The target was an AMP-binding enzyme from Staphylococcus pettenkoferi.

Target sequence: MIGGRNVYPSEIEAQALTHPDISEVLVIGETHAQFGQVAVMLYVGERTLTYREFRHFMEDRCARYQIPSKLLRVAEMEYTASGKIARKRMALAYEEGRLKR

Starting minibinder sequence: NLLDLTREELNAVFEREYERIYRLMESVAARANERNRRAILRLWNRLREAFADVVAAYLNDDDDDGEFRQDLIEFYDVAREAEEFLRRVEEEQ

A model of the two together, with the target as the first chain:
Amino acid sequence: MIGGRNVYPSEIEAQALTHPDISEVLVIGETHAQFGQVAVMLYVGERTLTYREFRHFMEDRCARYQIPSKLLRVAEMEYTASGKIARKRMALAYEEGRLKR
Amino acid sequence: NLLDLTREELNAVFEREYERIYRLMESVAARANERNRRAILRLWNRLREAFADVVAAYLNDDDDDGEFRQDLIEFYDVAREAEEFLRRVEEEQ
């Protein structure tokens, strides 16, 4: 509880969306045996970003521990009937290796 | 020697050290005065940033372990500094 370890996906998503080459973004959690929950950023954009350039972009916008540890460019997001990104479906597809790239 | 270990061995050592230092910080902070609590918070923030750097390097390192190992060295330097400070605070109490 000292210092907190919370990462708020919507805050990070909003910051990442300010990047000129990102048009849609979704931050999900992935369970990793050694690291616990790891933040993965799924994004739609004009090009594949290197992790280094994304990290440099984000360092002025949030604390380094809040920056997602993995990026994955996807062809498109899935949406719910209400018009929001289908977070659960996207996370499941990611976990099962079914995301369209 | 950390430079001689495999990535998996380094990760296991790294994970144990992070959890150990975190527990020490919680224990010491519970009894610390306000000045020392603020110092512990600063060390915690540095440690979790160093931890995040190692995680990112491990997950994004392709053919070159150089960045991962450098980030790991920096993590251990921060962890060592943190542990030395925490033990001094503990002795004061």
């Amino acid at each position: 509880m000292i210092g907190g370890r919370n990462v708020y996906p919507s805050e990070i998503e909003a910051q990442a969306l300010t990047h000129p080459d990102i048009s849609e973004v979704l931050v999900i959690g992935e369970t990793h045996a050694q690291f616990g929950q790891v933040a993965v950023m799924l994004y739609v954009g004009e090009r594949t970003l290197t992790y280094r350039e994304f990290r440099h972009f984000m360092e002025d916008r949030c604390a380094r521990y809040q920056i997602p540890s993995k990026l994955l460019r996807v062809a498109e997001m899935e949406y719910t009937a209400s018009g929001k990104i289908a977070r659960k479906r996207m996370a499941l597809a990611y976990e099962e290796g079914r995301l369209k790239r | 020697n950390l430079l001689d270990l495999t990535r998996e061995e380094l990760n296991a050592v790294f994970e144990r050290e992070y959890e150990r230092i975190y527990r020490l910080m919680e224990s010491v902070a519970a009894r610390a005065n306000e000045r020392n609590r603020r110092a512990i918070l600063r060390l915690w923030n540095r440690l979790r940033e160093a931890f995040a750097d190692v995680v990112a390097a491990y997950l994004n390192d392709d053919d070159d372990d150089g960045e991962f190992r450098q980030d790991l060295i920096e993590f251990y330097d921060v962890a060592r500094e943190a542990e030395e400070f925490l033990r001094r605070v503990e002795e004061e109490q």

All structures and affinities described here were predicted by computation, and none was measured experimentally.

The first variant introduced Asn45Tyr into helix 2 of the starting binder, the initial reference, whose position on the target was too uncertain to assign contacts. Predicted affinity was essentially unchanged, and the mutation was not kept. The binding mode remained undefined.

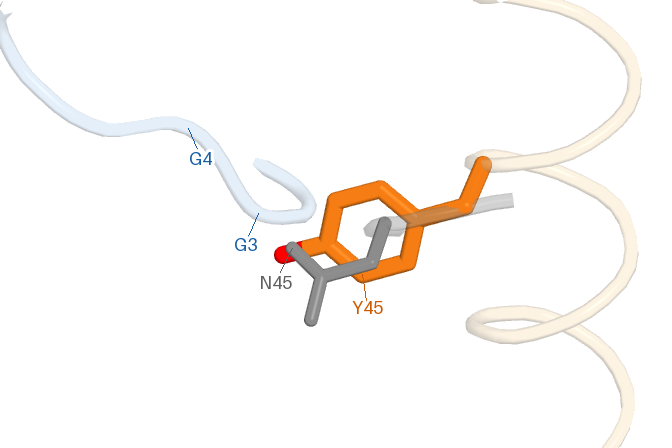
Asn45Tyr near target Gly3 and Gly4, with the old side chain in gray, the new one in orange and target residues in blue. The close-ups each come from a single predicted structure, whose polar contacts are dashed; only those that persist from model to model count as bonds in the text.

Leu41Val/Leu59Ser replaced two helix 2 leucines, neither with assignable contacts. Predicted affinity was lower than for the reference. Both mutations reduced hydrophobic surface, but without a reliable model of the complex the cause was unclear.

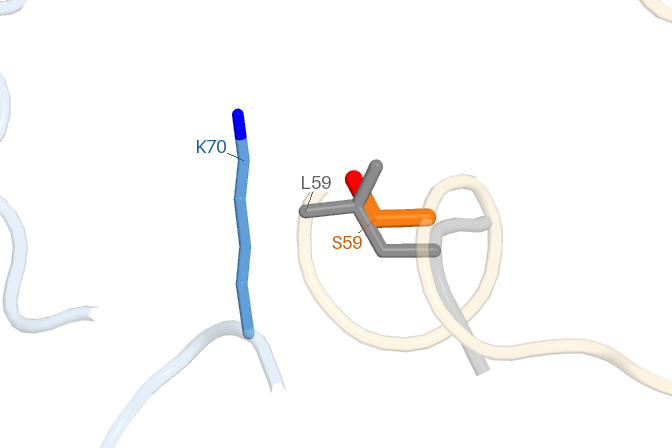
Leu59Ser and target Lys70, with the old binder superimposed on the new pose.

Leu59His placed a polar ring at one of those positions. This variant also had lower predicted affinity and no dependable pose. Together with the serine variant, it suggested that position 59 preferred a hydrophobic residue.

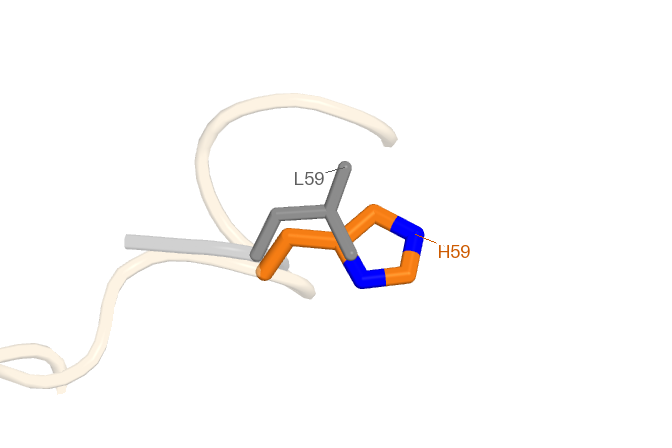
Leu59His, with the old binder superimposed on the new pose and no target residue close enough to draw.

Trp44Arg/Val55Glu exchanged two hydrophobic helix 2 residues, whose partners were likewise unknown, for charged ones. Predicted affinity fell. Placement stayed uncertain, and the charges may have disrupted a nonpolar face of the helix.

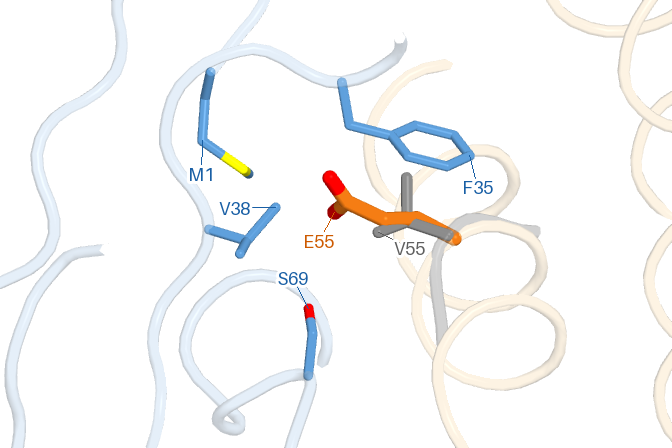
Val55Glu with target Met1, Phe35, Val38 and Ser69.

Glu15Gly/Arg37Tyr removed a charge from each of helices 1 and 2, again at sites without defined contacts. Predicted affinity was higher, and the variant became the reference. The binder now had a defined pose, with Gly15 grazing target Gln34 and Tyr37 grazing target Gly3. Such faint contacts did not explain the gain, and neither mutation was tested separately.

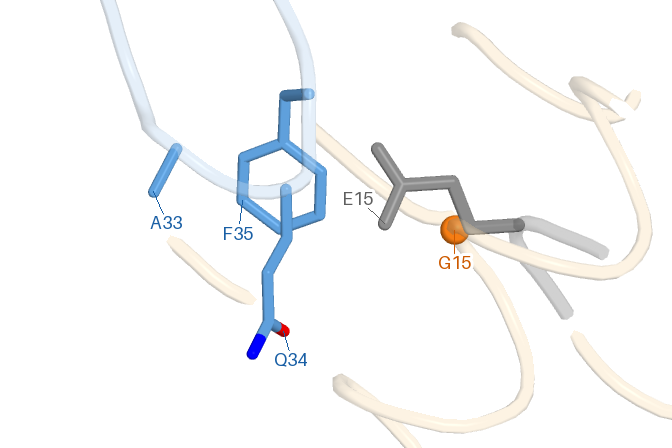
Glu15Gly with target Ala33, Gln34 and Phe35.

Ala50Tyr enlarged a helix 2 residue that made no consistent contact with the target. The result was lower predicted affinity. The pose became uncertain again, possibly because the ring disturbed neighboring interface residues or the binder's own packing.

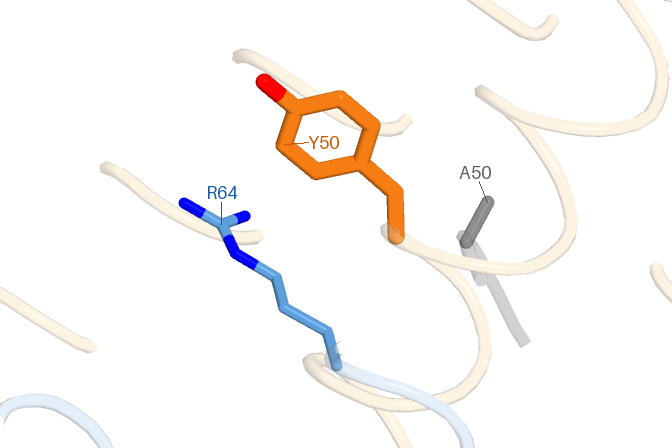
Ala50Tyr beside target Arg64.

Met25Tyr altered a helix 1 residue that rested against target Ile2. Predicted affinity dropped, and the binder could no longer be placed reliably. A flexible methionine may have fitted the branched isoleucine better than a rigid, polar-tipped ring.

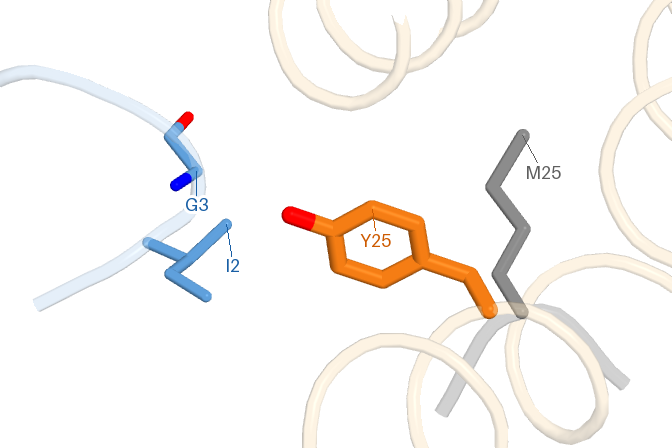
Met25Tyr with target Ile2 and Gly3.

Asp62Val changed a residue in the loop after helix 2 that only brushed target Arg52. The variant had lower predicted affinity. Valine made similarly marginal contact, while binder Glu49 lost its hydrogen bonds to the backbone of target Arg64 and Tyr65. Removing a carboxylate near the arginine may have shifted the binder.

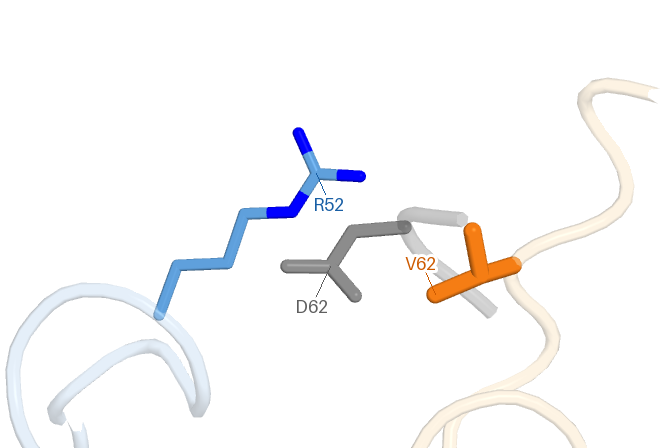
Asp62Val and target Arg52, with the old binder superimposed on the new pose.

In Phe51Leu/Ala56Ile, the original helix 2 residues packed against target Phe35 and Tyr51, respectively. Predicted affinity was much lower, and no reliable pose remained. Lost aromatic packing at position 51 or crowding at position 56 could have been responsible.

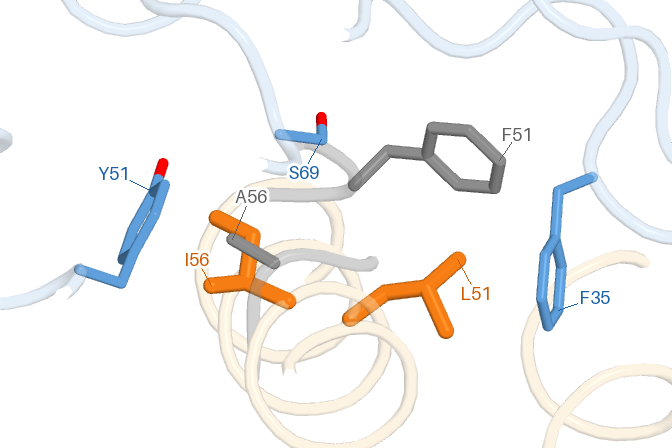
Phe51Leu and Ala56Ile with target Phe35, Tyr51 and Ser69.

Asn11Asp/Met25Leu/Asp62Arg altered three separate sites. In helix 1, Asn11 had hydrogen-bonded to target Gln34 and lain against it and Phe35, while Met25 had contacted target Ile2. Asp62 had been just within reach of target Arg52. Predicted affinity fell sharply, and the complex became ill-defined. Repulsion between binder Arg62 and target Arg52 was one plausible contributor.

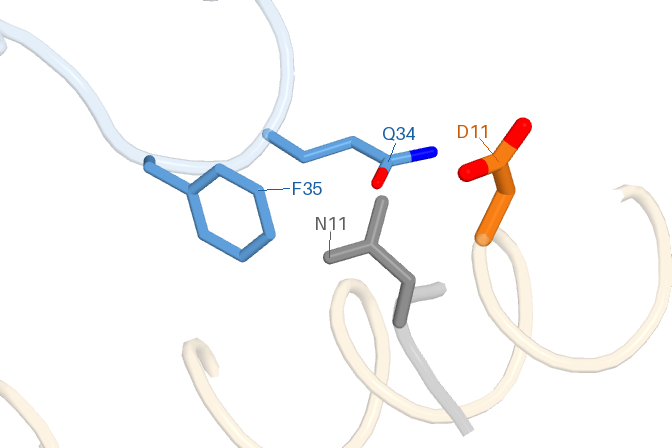
Asn11Asp with target Gln34 and Phe35.

Asp53Glu lengthened a helix 2 side chain that formed a salt bridge with target Arg64. Although the charge was conserved, predicted affinity was lower. The pose was uncertain, but the outcome suggested that the site depended on the carboxylate's exact reach.

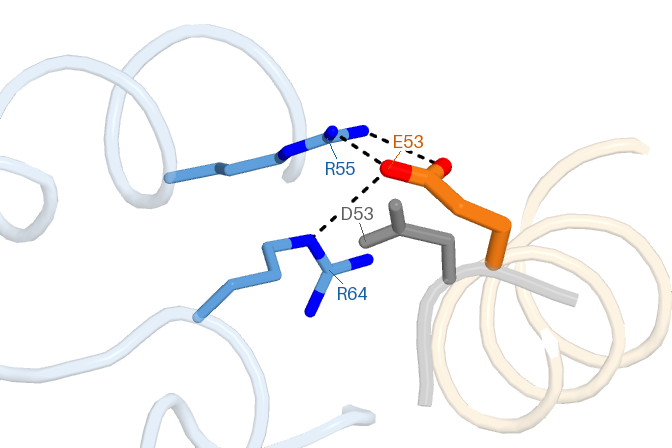
Asp53Glu with target Arg55 and Arg64.

Ala56Leu/Glu67Val replaced the alanine against target Tyr51 and a helix 3 glutamate that paired with target Arg52. A large decrease in predicted affinity followed, with no trustworthy pose. Valine could not form the salt bridge, and leucine may have been too bulky, though their effects were not separated.

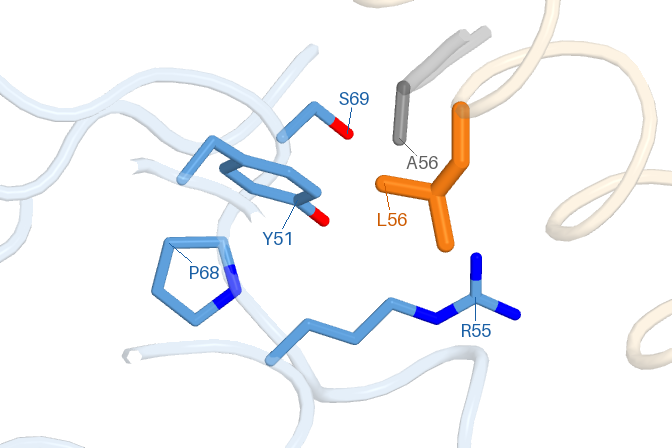
Ala56Leu with target Tyr51, Arg55, Pro68 and Ser69.

Glu49Asp shortened a helix 2 residue that packed against target Arg64 and Tyr65 and hydrogen-bonded to the backbone of both. Predicted affinity was much higher, making this variant the reference. Asp49 retained the Arg64 packing and the Tyr65 backbone bond. Binder Asn45 and Leu59 gained contacts with target Tyr65 and Lys70, respectively, while binder Leu41 left target Ile2. The shorter side chain probably let helix 2 seat more favorably.

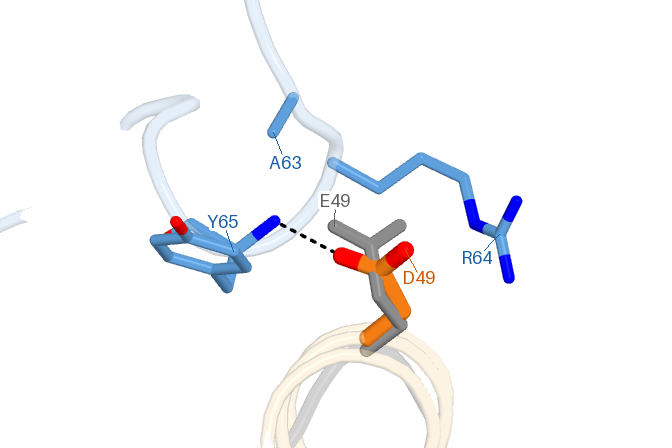
Glu49Asp with target Ala63, Arg64 and Tyr65.

Phe51Tyr/Ala56Trp/Tyr58Trp enlarged three helix 2 residues. Phe51 and Tyr58 had packed against target Phe35, and Ala56 against target Tyr51. Predicted affinity declined. Trp56 contacted target Tyr51 and Arg55, Trp58 stayed on Phe35, and binder Asp49 gained a bond to the target Arg64 backbone. Binder Tyr51, however, only skimmed target Gln34 and Phe35, so weaker aromatic packing may have outweighed the additions.

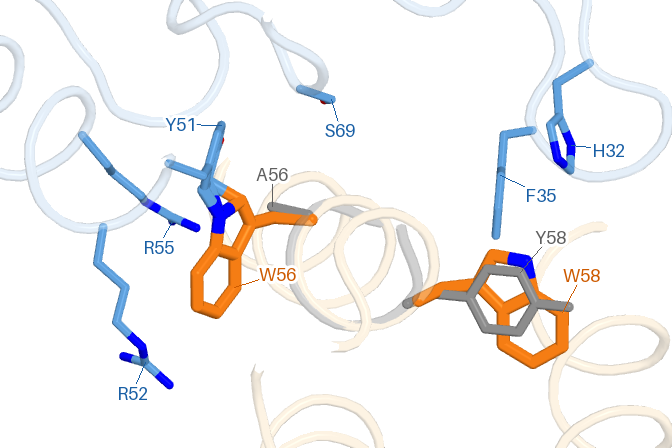
Ala56Trp and Tyr58Trp with target His32, Phe35, Tyr51, Arg52, Arg55 and Ser69.

Glu26Val/Asn45Val replaced a helix 1 glutamate that lay against target Met1 and hydrogen-bonded to its backbone, along with the asparagine touching target Tyr65. Predicted affinity was far lower. Val26 contacted target Ile2 instead, and Val45 had no stable partner. Binder Met25 lost target Ile2, and binder Asp49 and Ala52 lost interactions with target Tyr65. New polar contacts from binder Asn60 and Asp71 to target Leu71 and Arg52, respectively, suggested that the binder had shifted as its original anchors loosened.

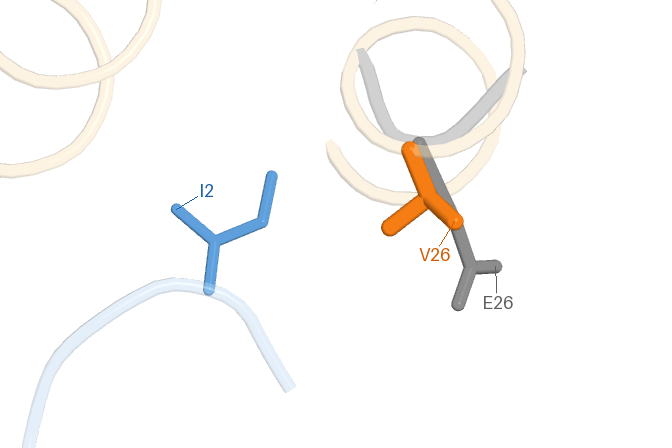
Glu26Val and target Ile2, with the old binder superimposed on the new pose.

Asp63Tyr changed a loop residue with no persistent target contact. Predicted affinity rose, and the variant was adopted as the reference. Tyr63 packed against target Tyr51 and Arg52. Neighboring binder Asp62 gained packing and a backbone hydrogen bond with target Tyr51, and binder Asp49 bonded to the target Arg64 backbone. The ring, well suited to aromatic and arginine side chains, probably steadied the loop on the target.

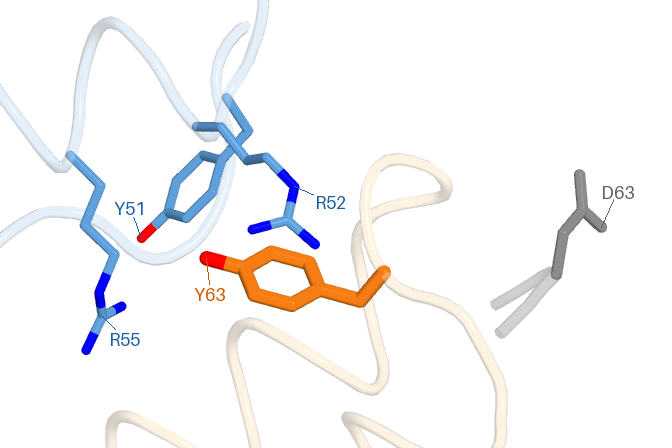
Asp63Tyr with target Tyr51, Arg52 and Arg55, with the old binder superimposed on the new pose.

Trp44Phe/Asn45His/Asp62Glu altered residues contacting target Ile2, Tyr65 and the Tyr51–Arg52 segment, respectively, with Asp62 hydrogen-bonding to that segment's backbone. The combination gave lower predicted affinity. Phe44 kept its contact, and Glu62 added a salt bridge to target Arg52 and packing on target Thr50, but His45 scarcely reached Tyr65. Binder Arg48 and Asp49 lost hydrogen bonds to target Tyr65 and Arg64, respectively, and binder Asp53 no longer packed on Arg64. These losses likely outweighed the new ion pair.

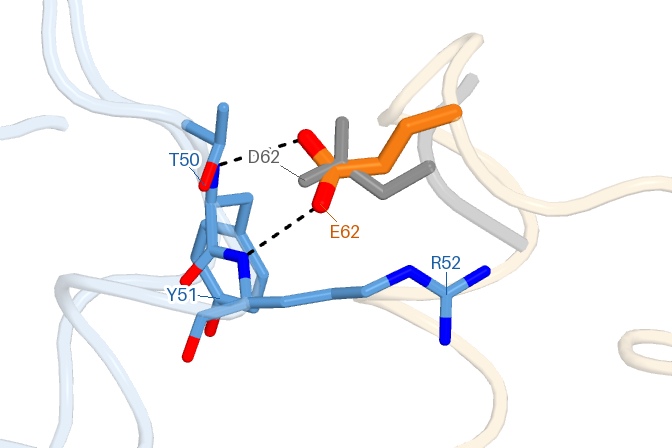
Asp62Glu with target Thr50, Tyr51 and Arg52.

Asn11Gly/Glu19Arg/Val54Ala removed the asparagine that engaged target Gln34 and Phe35 and changed two residues, in helices 1 and 2, that lacked lasting target contacts. Predicted affinity was higher, and all three mutations were retained. Gly11 made only faint contact and Ala54 no steady one, whereas Arg19 hydrogen-bonded to the target Gln34 backbone. Binder Tyr58 and the Glu8 backbone also bonded to Gln34, and binder Ala56 gained contact with target Arg55. Glycine may have made room while arginine supplied reach, but no mutation could be credited individually.

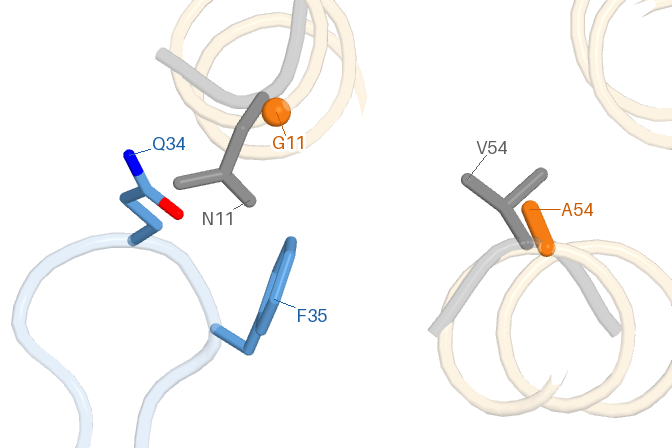
Asn11Gly and Val54Ala with target Gln34 and Phe35.

This variant was the best overall, with a confidently modelled interface and much higher predicted affinity than the starting binder. It carried Asn11Gly/Glu15Gly/Glu19Arg/Arg37Tyr/Glu49Asp/Val54Ala/Asp63Tyr.

Final sequence: NLLDLTREELGAVFGREYRRIYRLMESVAARANERNYRAILRLWNRLRDAFADAVAAYLNDDYDDGEFRQDLIEFYDVAREAEEFLRRVEEEQ

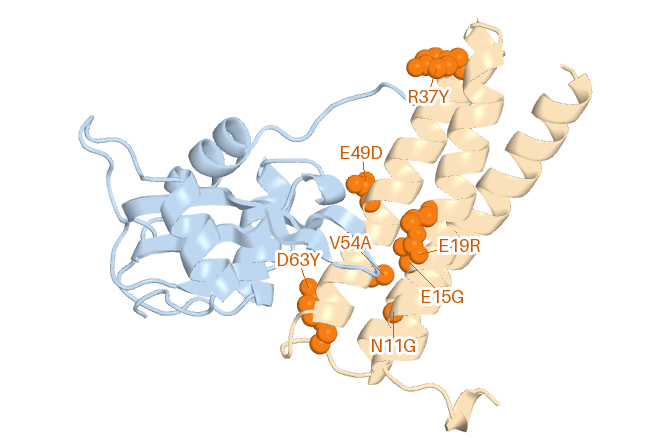
The final complex, with the target in pale blue, the binder in pale orange and side chains differing from the start as orange spheres.

Overall, the predictions favored hydrophobic packing at two target patches, with binder Tyr22, Met25 and Trp44 on Ile2, and binder Phe14, Phe51, Val55, Tyr58 and Leu59 around Phe35. Polar groups bordered both, as binder Glu26 and Tyr37 bonded to the backbone of target Met1 and Gly3, and binder Glu8, Arg19 and Tyr58 engaged target Gln34. At target Arg64 and Tyr65, short carboxylates at binder positions 49 and 53 outperformed glutamate, with binder Arg48 also bonding to Tyr65. Target Tyr51 and Arg52 were best served by a small residue at binder position 56, an aromatic ring at 63, and the acidic Asp62 and Glu67.

The predictions disfavored tyrosine at binder positions 25 and 50, polar residues at 59 and loss of the carboxylate at 62. Bulk at 56 and replacement of Phe51 also accompanied lower predicted affinity, although only in combination with other mutations. Added contacts were not favored when they came at the expense of existing anchors, particularly those on target Arg64 and Tyr65.